# Nanobody recognition of archaeal ribonuclease P protein component 4

The target was ribonuclease P protein component 4, from Archaea.

Target sequence: MPNYKKIAKRIAKSRIHYLFERATKTFPENRELANKYVDLARLYAQRVRIKIPKEWKRRICHKCKKFLYPSVNCRIRMQSRKGKGSHVSITCLDCGNVNRYYIKI

Starting nanobody (VHH) sequence: DVQLVESGGGLVQPGGSLRLSCAASGRTSSTYAMGWFRQAPGKEREFIGAIGLFLNWTYYAVSEKGRFTISRDNSKNTLYLQMNSLRPEDTAVYYCAASRNFDGLERGSPYLYWGQGTLVTVSS

Computed backbone of the complex, before any changes:
Amino acid sequence: MPNYKKIAKRIAKSRIHYLFERATKTFPENRELANKYVDLARLYAQRVRIKIPKEWKRRICHKCKKFLYPSVNCRIRMQSRKGKGSHVSITCLDCGNVNRYYIKI
Amino acid sequence: DVQLVESGGGLVQPGGSLRLSCAASGRTSSTYAMGWFRQAPGKEREFIGAIGLFLNWTYYAVSEKGRFTISRDNSKNTLYLQMNSLRPEDTAVYYCAASRNFDGLERGSPYLYWGQGTLVTVSS
């Protein structure tokens, strides 16, 4: 017997992935539409009570919630510490927020 | 000290699809981004899109209209360019390139390593 909650979460994850891929391809031509796709993906995640996959969550400014697109509305910097630990800083150029992540290389 | 080898080019009919591959070898751990470019005979090199290797963020040239998709296979250290709805003006030599920077990826200058190119011909 299928677990309906588990099935609903799988469907939502698939829809979220699709919406972020659409946002990525749409952003160069229509930023407003790309951000609507991101807003819808966030709505799906909230409705089903799941987290947006980490890969995509990092593409959303956690202050202004806009989709982050390299060379257009954000700047990415890699900082190496102690030789080999890396921090990635992503500055949202729309609101100025700096989003930081540690990346194991 | 990074080597890039493109493959998958060839002759394709208008409206067709083609997937290009770029195999990376050597000291790839210091590479932060990879990009796809193309150059038609007698024309300037044109940026298509790029991917950030640690975050797997893709982005595309402003002129790109959604027909091309960049993806990556981390386990094989391979970058892909999926090209759909091909047109005769897509005829060009396609290059992959690698950069130690995330800035200015639409320009050629941040890319230190380049492949030799693979020819794509779109013709009836």
């Amino acid at each position: 017997m299928p677990n309906y909650k588990k099935i609903a979460k799988r469907i939502a994850k698939s829809r979220i992935h699709y919406l972020f891929e659409r946002a990525t391809k749409t952003f160069p031509e229509n930023r407003e539409l790309a951000n609507k796709y991101v807003d819808l993906a966030r709505l799906y995640a909230q409705r089903v009570r799941i987290k947006i996959p980490k890969e995509w969550k990092r593409r959303i400014c956690h202050k202004c919630k806009k989709f982050l697109y390299p060379s257009v509305n954000c700047r990415i910097r890699m900082q190496s510490r102690k030789g080999k630990g890396s921090h990635v800083s992503i500055t949202c150029l729309d609101c100025g927020n700096v989003n930081r992540y540690y990346i194991k290389i | 000290d990074v080597q890039l080898v493109e493959s998958g080019g060839g002759l394709v009919q208008p409206g067709g699809s083609l997937r290009l591959s770029c195999a990376a070898s050597g000291r790839t751990s210091s590479t932060y981004a990879m990009g796809w470019f193309r150059q038609a005979p007698g024309k300037e090199r044109e940026f298509i899109g790029a991917i950030g290797l640690f975050l797997n963020w893709t982005y595309y040239a402003v002129s790109e209209k959604g027909r091309f998709t960049i993806s990556r296979d981390n386990s094989k250290n391979t970058l892909y360019l999926q090209m759909n709805s091909l047109r005769p003006e897509d005829t060009a030599v396609y290059y992959c390139a690698a950069s130690r920077n995330f800035d200015g990826l639409e320009r050629g200058s941040p890319y230190l390593y380049w492949g030799q190119g693979t020819l794509v011909t779109v013709s009836s």

The structures and effects described here were all predicted by computation, and none was tested experimentally.

## CDR3 and CDR1 against the target's strands

The first mutant carried F102→L in the binder's CDR3 (residues are numbered sequentially along each chain). With this mutation introduced, binding was predicted to improve. Leucine lay against the same target strand residues as phenylalanine had, I76 and M78, and the backbone of binder F68 gained a hydrogen bond to target K25. The unchanged partners left the gain largely unexplained, although a smaller aliphatic side chain may have fitted this nonpolar surface more easily than a rigid ring. L102 was carried forward.

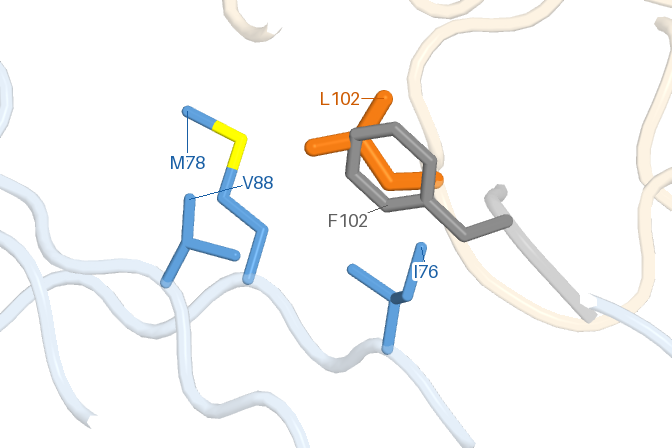
F102→L, with the old side chain in gray, the new one in orange, and target I76, M78 and V88 in blue. In every panel, a dashed line is a polar contact in that particular model; only those that persist from model to model count as bonds in the text.

Following Y32→M in CDR1, the target was predicted to be bound less well than by the best design so far. Methionine kept the tyrosine's contact with target M78 and also reached I103, but the binder shifted on the target. Binder F54 picked up target R58 and V88, while binder W57 lost target R58, I76 and I90. The new contacts probably did not repay the disturbance to the tryptophan, and Y32 stayed.

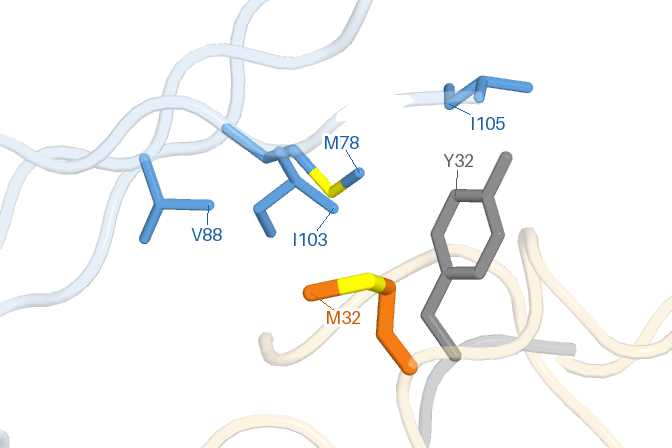
Y32→M with target M78, V88, I103 and I105.

When D103→K was made in CDR3, modelled recognition deteriorated. The aspartate had rested against target I76, whereas lysine found no lasting partner. Elsewhere, binder F68 lost its hydrogen bond to target K25, although binder E106 gained one to target S71. Because target I76 is flanked by R75 and R77, a positive charge was plausibly unwelcome on this strand. D103 was retained.

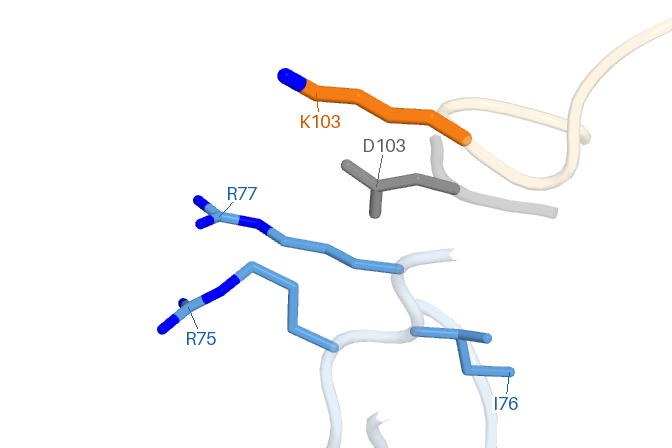
D103→K beside target R75, I76 and R77.

## CDR2 and the edge at target S71

Introducing W57→S into CDR2 was predicted to weaken binding greatly. The tryptophan had spanned target R58 and R59 in a helix, L68 and P70 in a loop, and I76 and I90 in the strands. With serine, the binder could not be placed on the target with any confidence. So small a side chain presumably could not replace the broad indole surface that joined these elements, and W57 was kept.

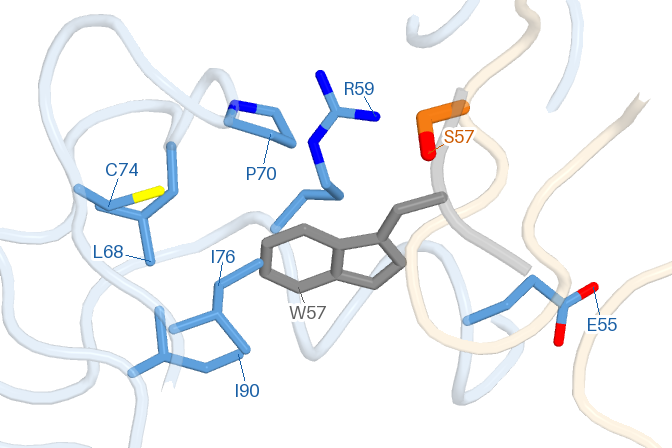
W57→S among target residues including R59, L68, P70, I76 and I90.

After F54→I, also in CDR2, the target was expected to be bound far better than by the best design so far. Phenylalanine had only grazed target M78 and I103, while isoleucine settled against I103 and I105. Binder L55 also gained target I90, and V62 in the binder's framework met target P28 and E29. A compact, branched side chain may have let both the loop and the framework seat more closely. I54 was carried forward with L102.

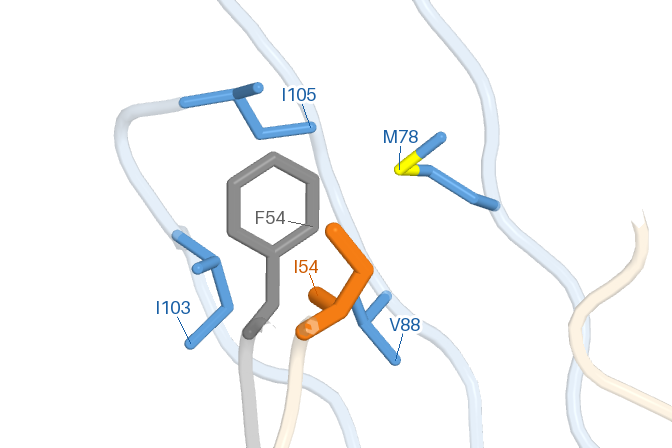
F54→I with target M78, V88, I103 and I105.

With E106→T made in CDR3, predicted recognition continued essentially unaltered. Glutamate had leaned on S71 in a target loop, and the shorter threonine scarcely reached it. Close contact at this spot therefore seemed to contribute little, at least when the replacement was small and polar. The mutation was not adopted.

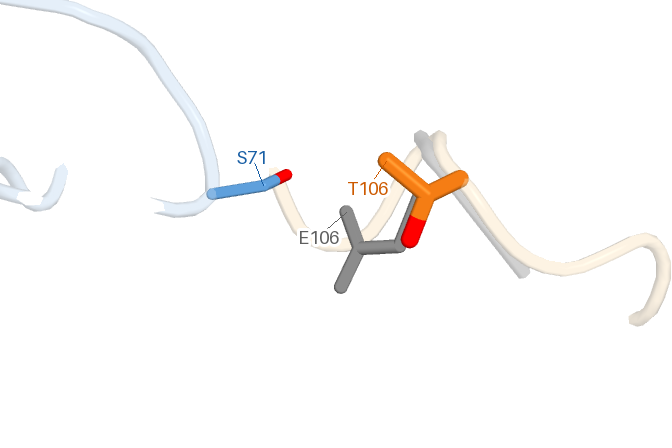
E106→T beside target S71.

When W57→Y was introduced into the binder, computed binding weakened sharply. Tyrosine held on to target R59, P70 and I76 but gave up R58, L68 and I90. The binder's neighboring I54 and L55 lost target I105 and I76, respectively, and a new salt bridge from binder D103 to target R77 did not compensate. An aromatic ring alone was apparently insufficient, and the hydroxyl may have been poorly suited to the nonpolar part of the site. W57 remained.

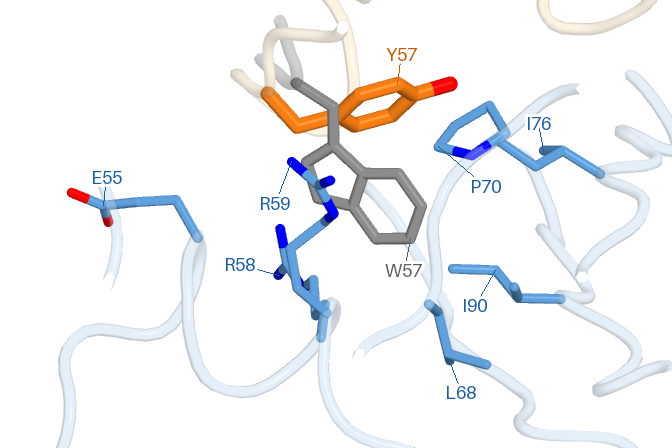
W57→Y among target R58, R59, L68, P70, I76 and I90.

Following I54→V, the target was predicted to be bound about as well as by the best design so far. Valine kept the contact with target I103 and touched M78 in place of I105. Both side chains are nonpolar and branch at the β-carbon, which suggested that this character mattered more than exact length. Isoleucine stayed in the design.

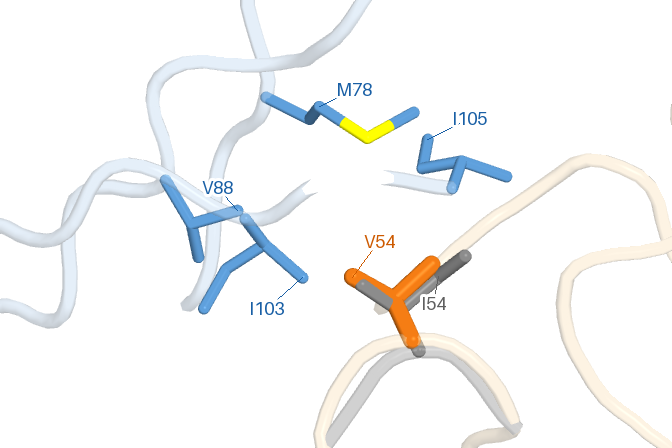
I54→V with target M78, V88, I103 and I105.

## The acidic residues of CDR3

Once D103→Y was made, modelled recognition deteriorated severely. In the best design so far, the aspartate lay against target R75 and I76 and formed a hydrogen bond to the I76 backbone. Tyrosine merely brushed I76, and binder V62 and K65 both lost target E29. Taken with the lysine mutant, this pointed to a preference for a short, acidic hydrogen-bond acceptor beside the arginine-bearing strand. D103 was kept.

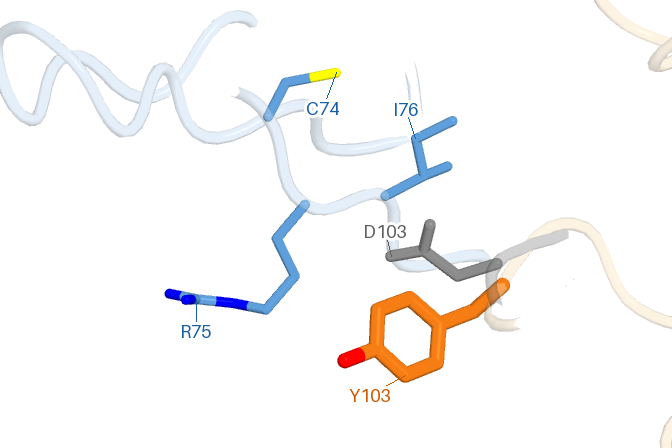
D103→Y beside target C74, R75 and I76.

Putting E106→L into the binder was predicted to weaken binding. Like threonine, leucine made only glancing contact with target S71, so that change alone could not explain the result. In this mutant, however, binder D103 also lost target R75 and its hydrogen bond to the I76 backbone, and binder V62 lost target E29. A bulkier, wholly nonpolar replacement may have unsettled CDR3 in a way that threonine did not. E106 was retained.

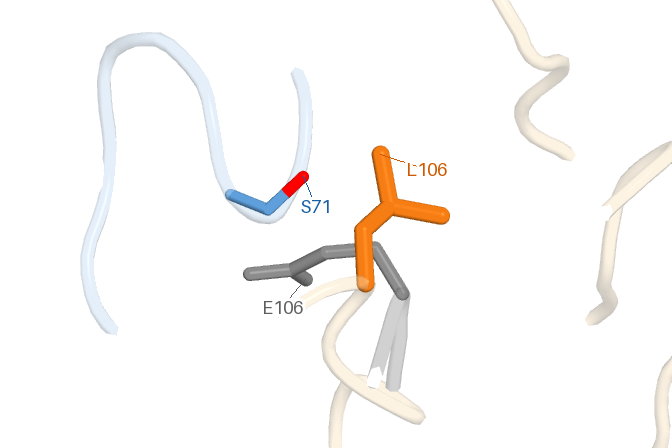
E106→L beside target S71.

## CDR2 around target P70

After W57→M, the target was expected to be bound less well than by the best design so far. Methionine reached only target R59 and P70, leaving R58, L68, I76 and I90 without their former partner. Binder L55 also lost target I90, and binder V62 drew away from target P28 and E29. A slender, flexible chain apparently supplied hydrophobicity without the breadth this site favored, and the mutant was set aside.

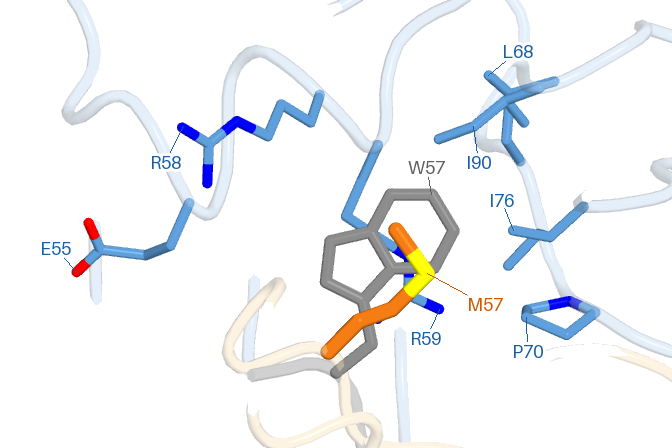
W57→M among target R58, R59, L68, P70, I76 and I90.

When W57→F was made, predicted recognition declined. Phenylalanine preserved the tryptophan's contacts except that with target L68, but the surrounding loop fared less well. Binder I54 lost target I105, which binder Y32 picked up, and binder L55 lost target I76 and I90. The larger indole may thus have helped position its neighbors as well as covering the target. The penalty was milder than with tyrosine, consistent with a cost for the hydroxyl, but W57 stayed.

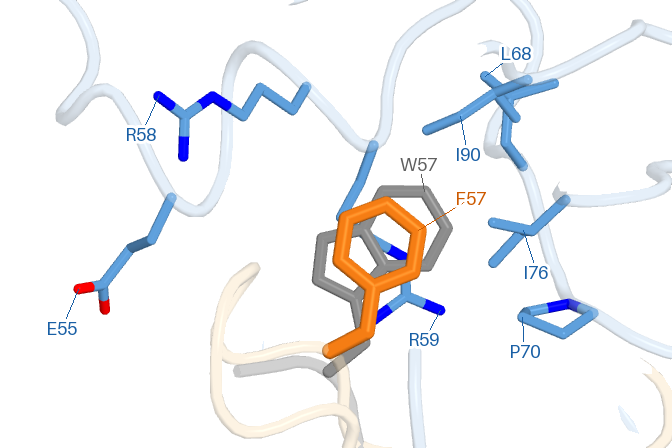
W57→F among target R58, R59, L68, P70, I76 and I90.

With Y59→L introduced into CDR2, computed binding became much weaker. Leucine still lay against Y69 and P70 in the target loop, as tyrosine had. The losses appeared elsewhere: binder V62 and K65 parted from target E29, and binder D103 from target R75. Leucine's shape may have altered how the binder sat, but the contacts did not account for so large a penalty. Y59 was kept.

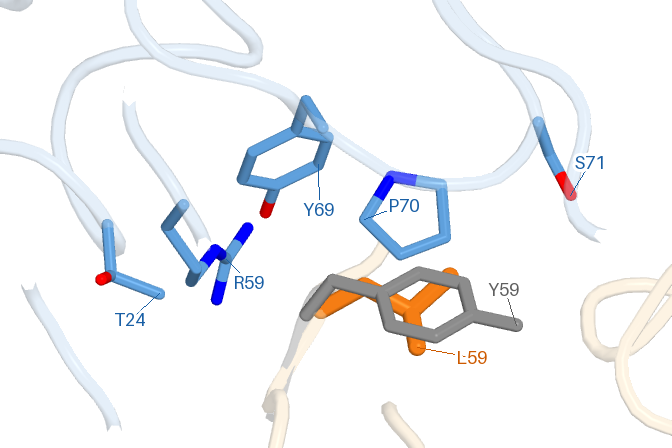
Y59→L with target T24, R59, Y69, P70 and S71.

Following G52→I in CDR2, the target was predicted to be bound better than by the best design so far. Glycine, having no side chain, had made no consistent contact, whereas isoleucine reached target P70. Binder Y32 also gained target I105, although binder L55 lost target I90 and binder D103 lost its hydrogen bond to the target backbone. Filling unused space beside the nonpolar proline ring probably outweighed these losses. I52 was carried forward with I54 and L102.

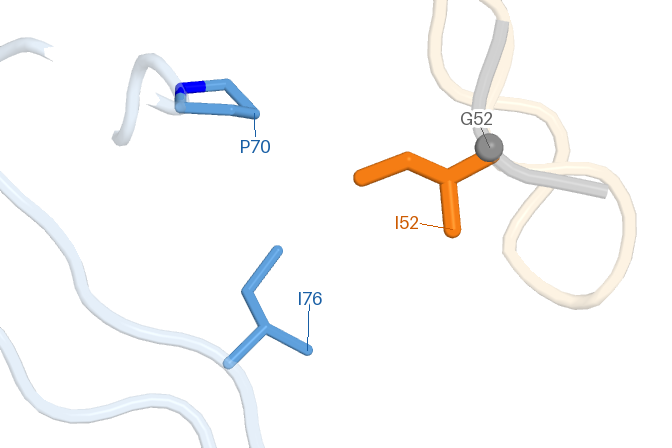
G52→I beside target P70 and I76.

## CDR1 and CDR2 side chains with polar groups

With N56→S made in CDR2, modelled recognition remained much the same. Asparagine had both touched and hydrogen-bonded to E55 in a target helix, and serine kept the contact without the bond. That bond seemed to be worth little, as is common when water can satisfy the same polar groups. N56 was left in place.

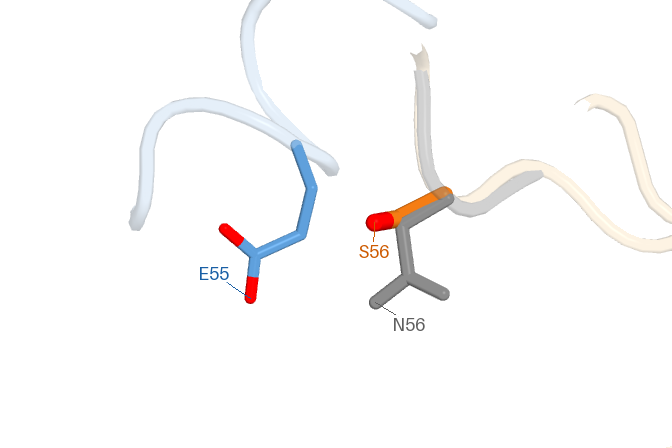
N56→S beside target E55.

When Y32→F was introduced into CDR1, binding was predicted to stay about the same. Phenylalanine covered target M78 and I105 just as tyrosine had, although the contacts of binder V62 and K65 with the target's P28–E29 patch lapsed. Set beside the earlier methionine mutant, this suggested that the ring was useful and the hydroxyl dispensable. The design kept Y32.

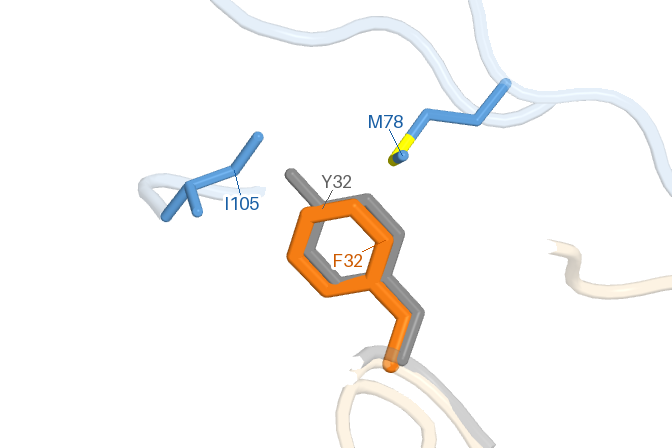
Y32→F with target M78 and I105.

After Y59→I, the target was expected to be bound about as well as by the best design so far. Isoleucine maintained the contacts with target Y69 and P70. Binder I54 and L55 gained target M78 and I90, respectively, while binder Y32 lost target I105 and binder D103 lost target R75. An aromatic ring was therefore apparently not essential here. The contrast with leucine could have reflected the different branching or the presence of I52, which the leucine mutant lacked. Y59 was retained.

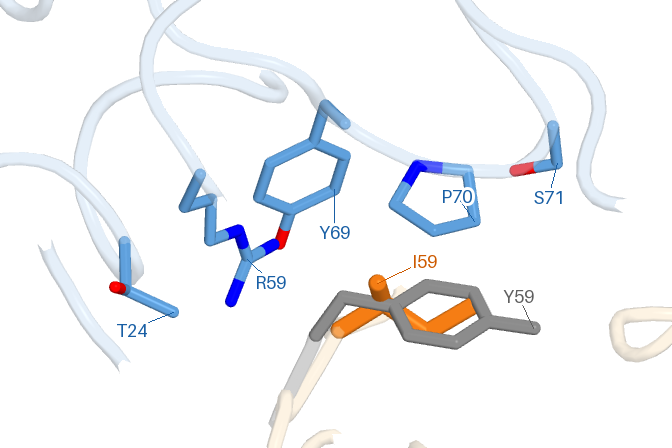
Y59→I with target T24, R59, Y69, P70 and S71.

Once W57→Q was made, predicted recognition worsened. In the best design so far, the tryptophan added a hydrogen bond to the backbone of target E55 to its broad packing. Glutamine touched only target R59, and binder N56 also lost its hydrogen bond to target E55. Although an amide can donate a hydrogen bond as an indole does, it made no such bond to the target here and presumably offered too little nonpolar surface. W57 was kept.

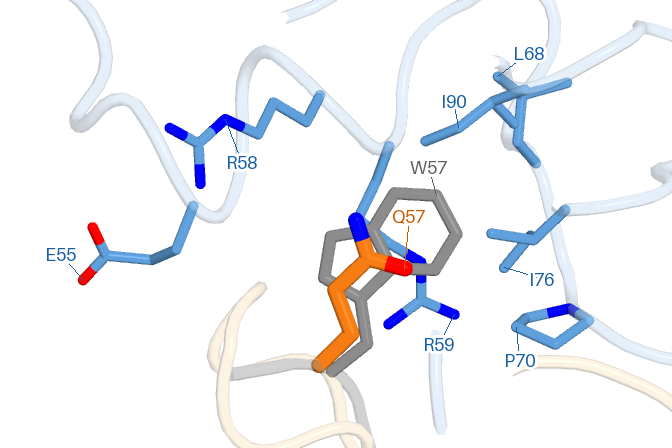
W57→Q among target E55, R58, R59, L68, P70, I76 and I90.

## The interface as a whole

The best design overall carried G52→I + F54→I + F102→L. Its interface was modelled with confidence, and it was predicted to bind far better than the starting nanobody.

Final sequence: DVQLVESGGGLVQPGGSLRLSCAASGRTSSTYAMGWFRQAPGKEREFIGAIILILNWTYYAVSEKGRFTISRDNSKNTLYLQMNSLRPEDTAVYYCAASRNLDGLERGSPYLYWGQGTLVTVSS

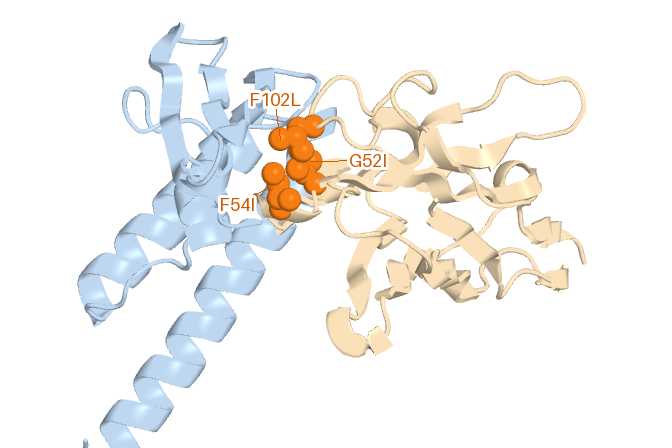
The final complex, with the target in pale blue, the binder in pale orange, and the side chains that differ from the start as orange spheres.

Above all, the predictions favored tryptophan at binder position 57, where it bridged target R58, R59, L68, P70, I76 and I90. Every replacement tried, whether aromatic, flexible or polar, was computed to bind worse. Around it, branched aliphatic side chains were preferred: isoleucine at binder position 52 against target P70, leucine at 102 against target I76 and M78, and isoleucine or valine at 54. I54 was not among the steady contacts in the final complex, so its benefit may have lain partly in how it let CDR2 settle.

The predictions also favored an aromatic ring at binder position 32 and aspartate at 103, which in the final complex formed a salt bridge with target R77. Binder position 59 accepted tyrosine or, with I52 present, isoleucine, while positions 56 and 106 tolerated the small polar replacements tried. Hydrogen bonds from binder T58 to target R59, from binder Y60 to target Y69, and from the binder's framework to target K25 also supported the modelled interface, though no mutation probed them directly.

Besides replacing W57, the binder choices that the predictions disfavored were phenylalanine at 54 or 102, methionine at 32, lysine or tyrosine at 103, and leucine at 59 or 106. Added bulk or hydrophobicity alone did not ensure better predicted binding. The favored binder had a broad indole at the center, compact nonpolar side chains around it, and a short acidic residue facing the arginines of the target's strand.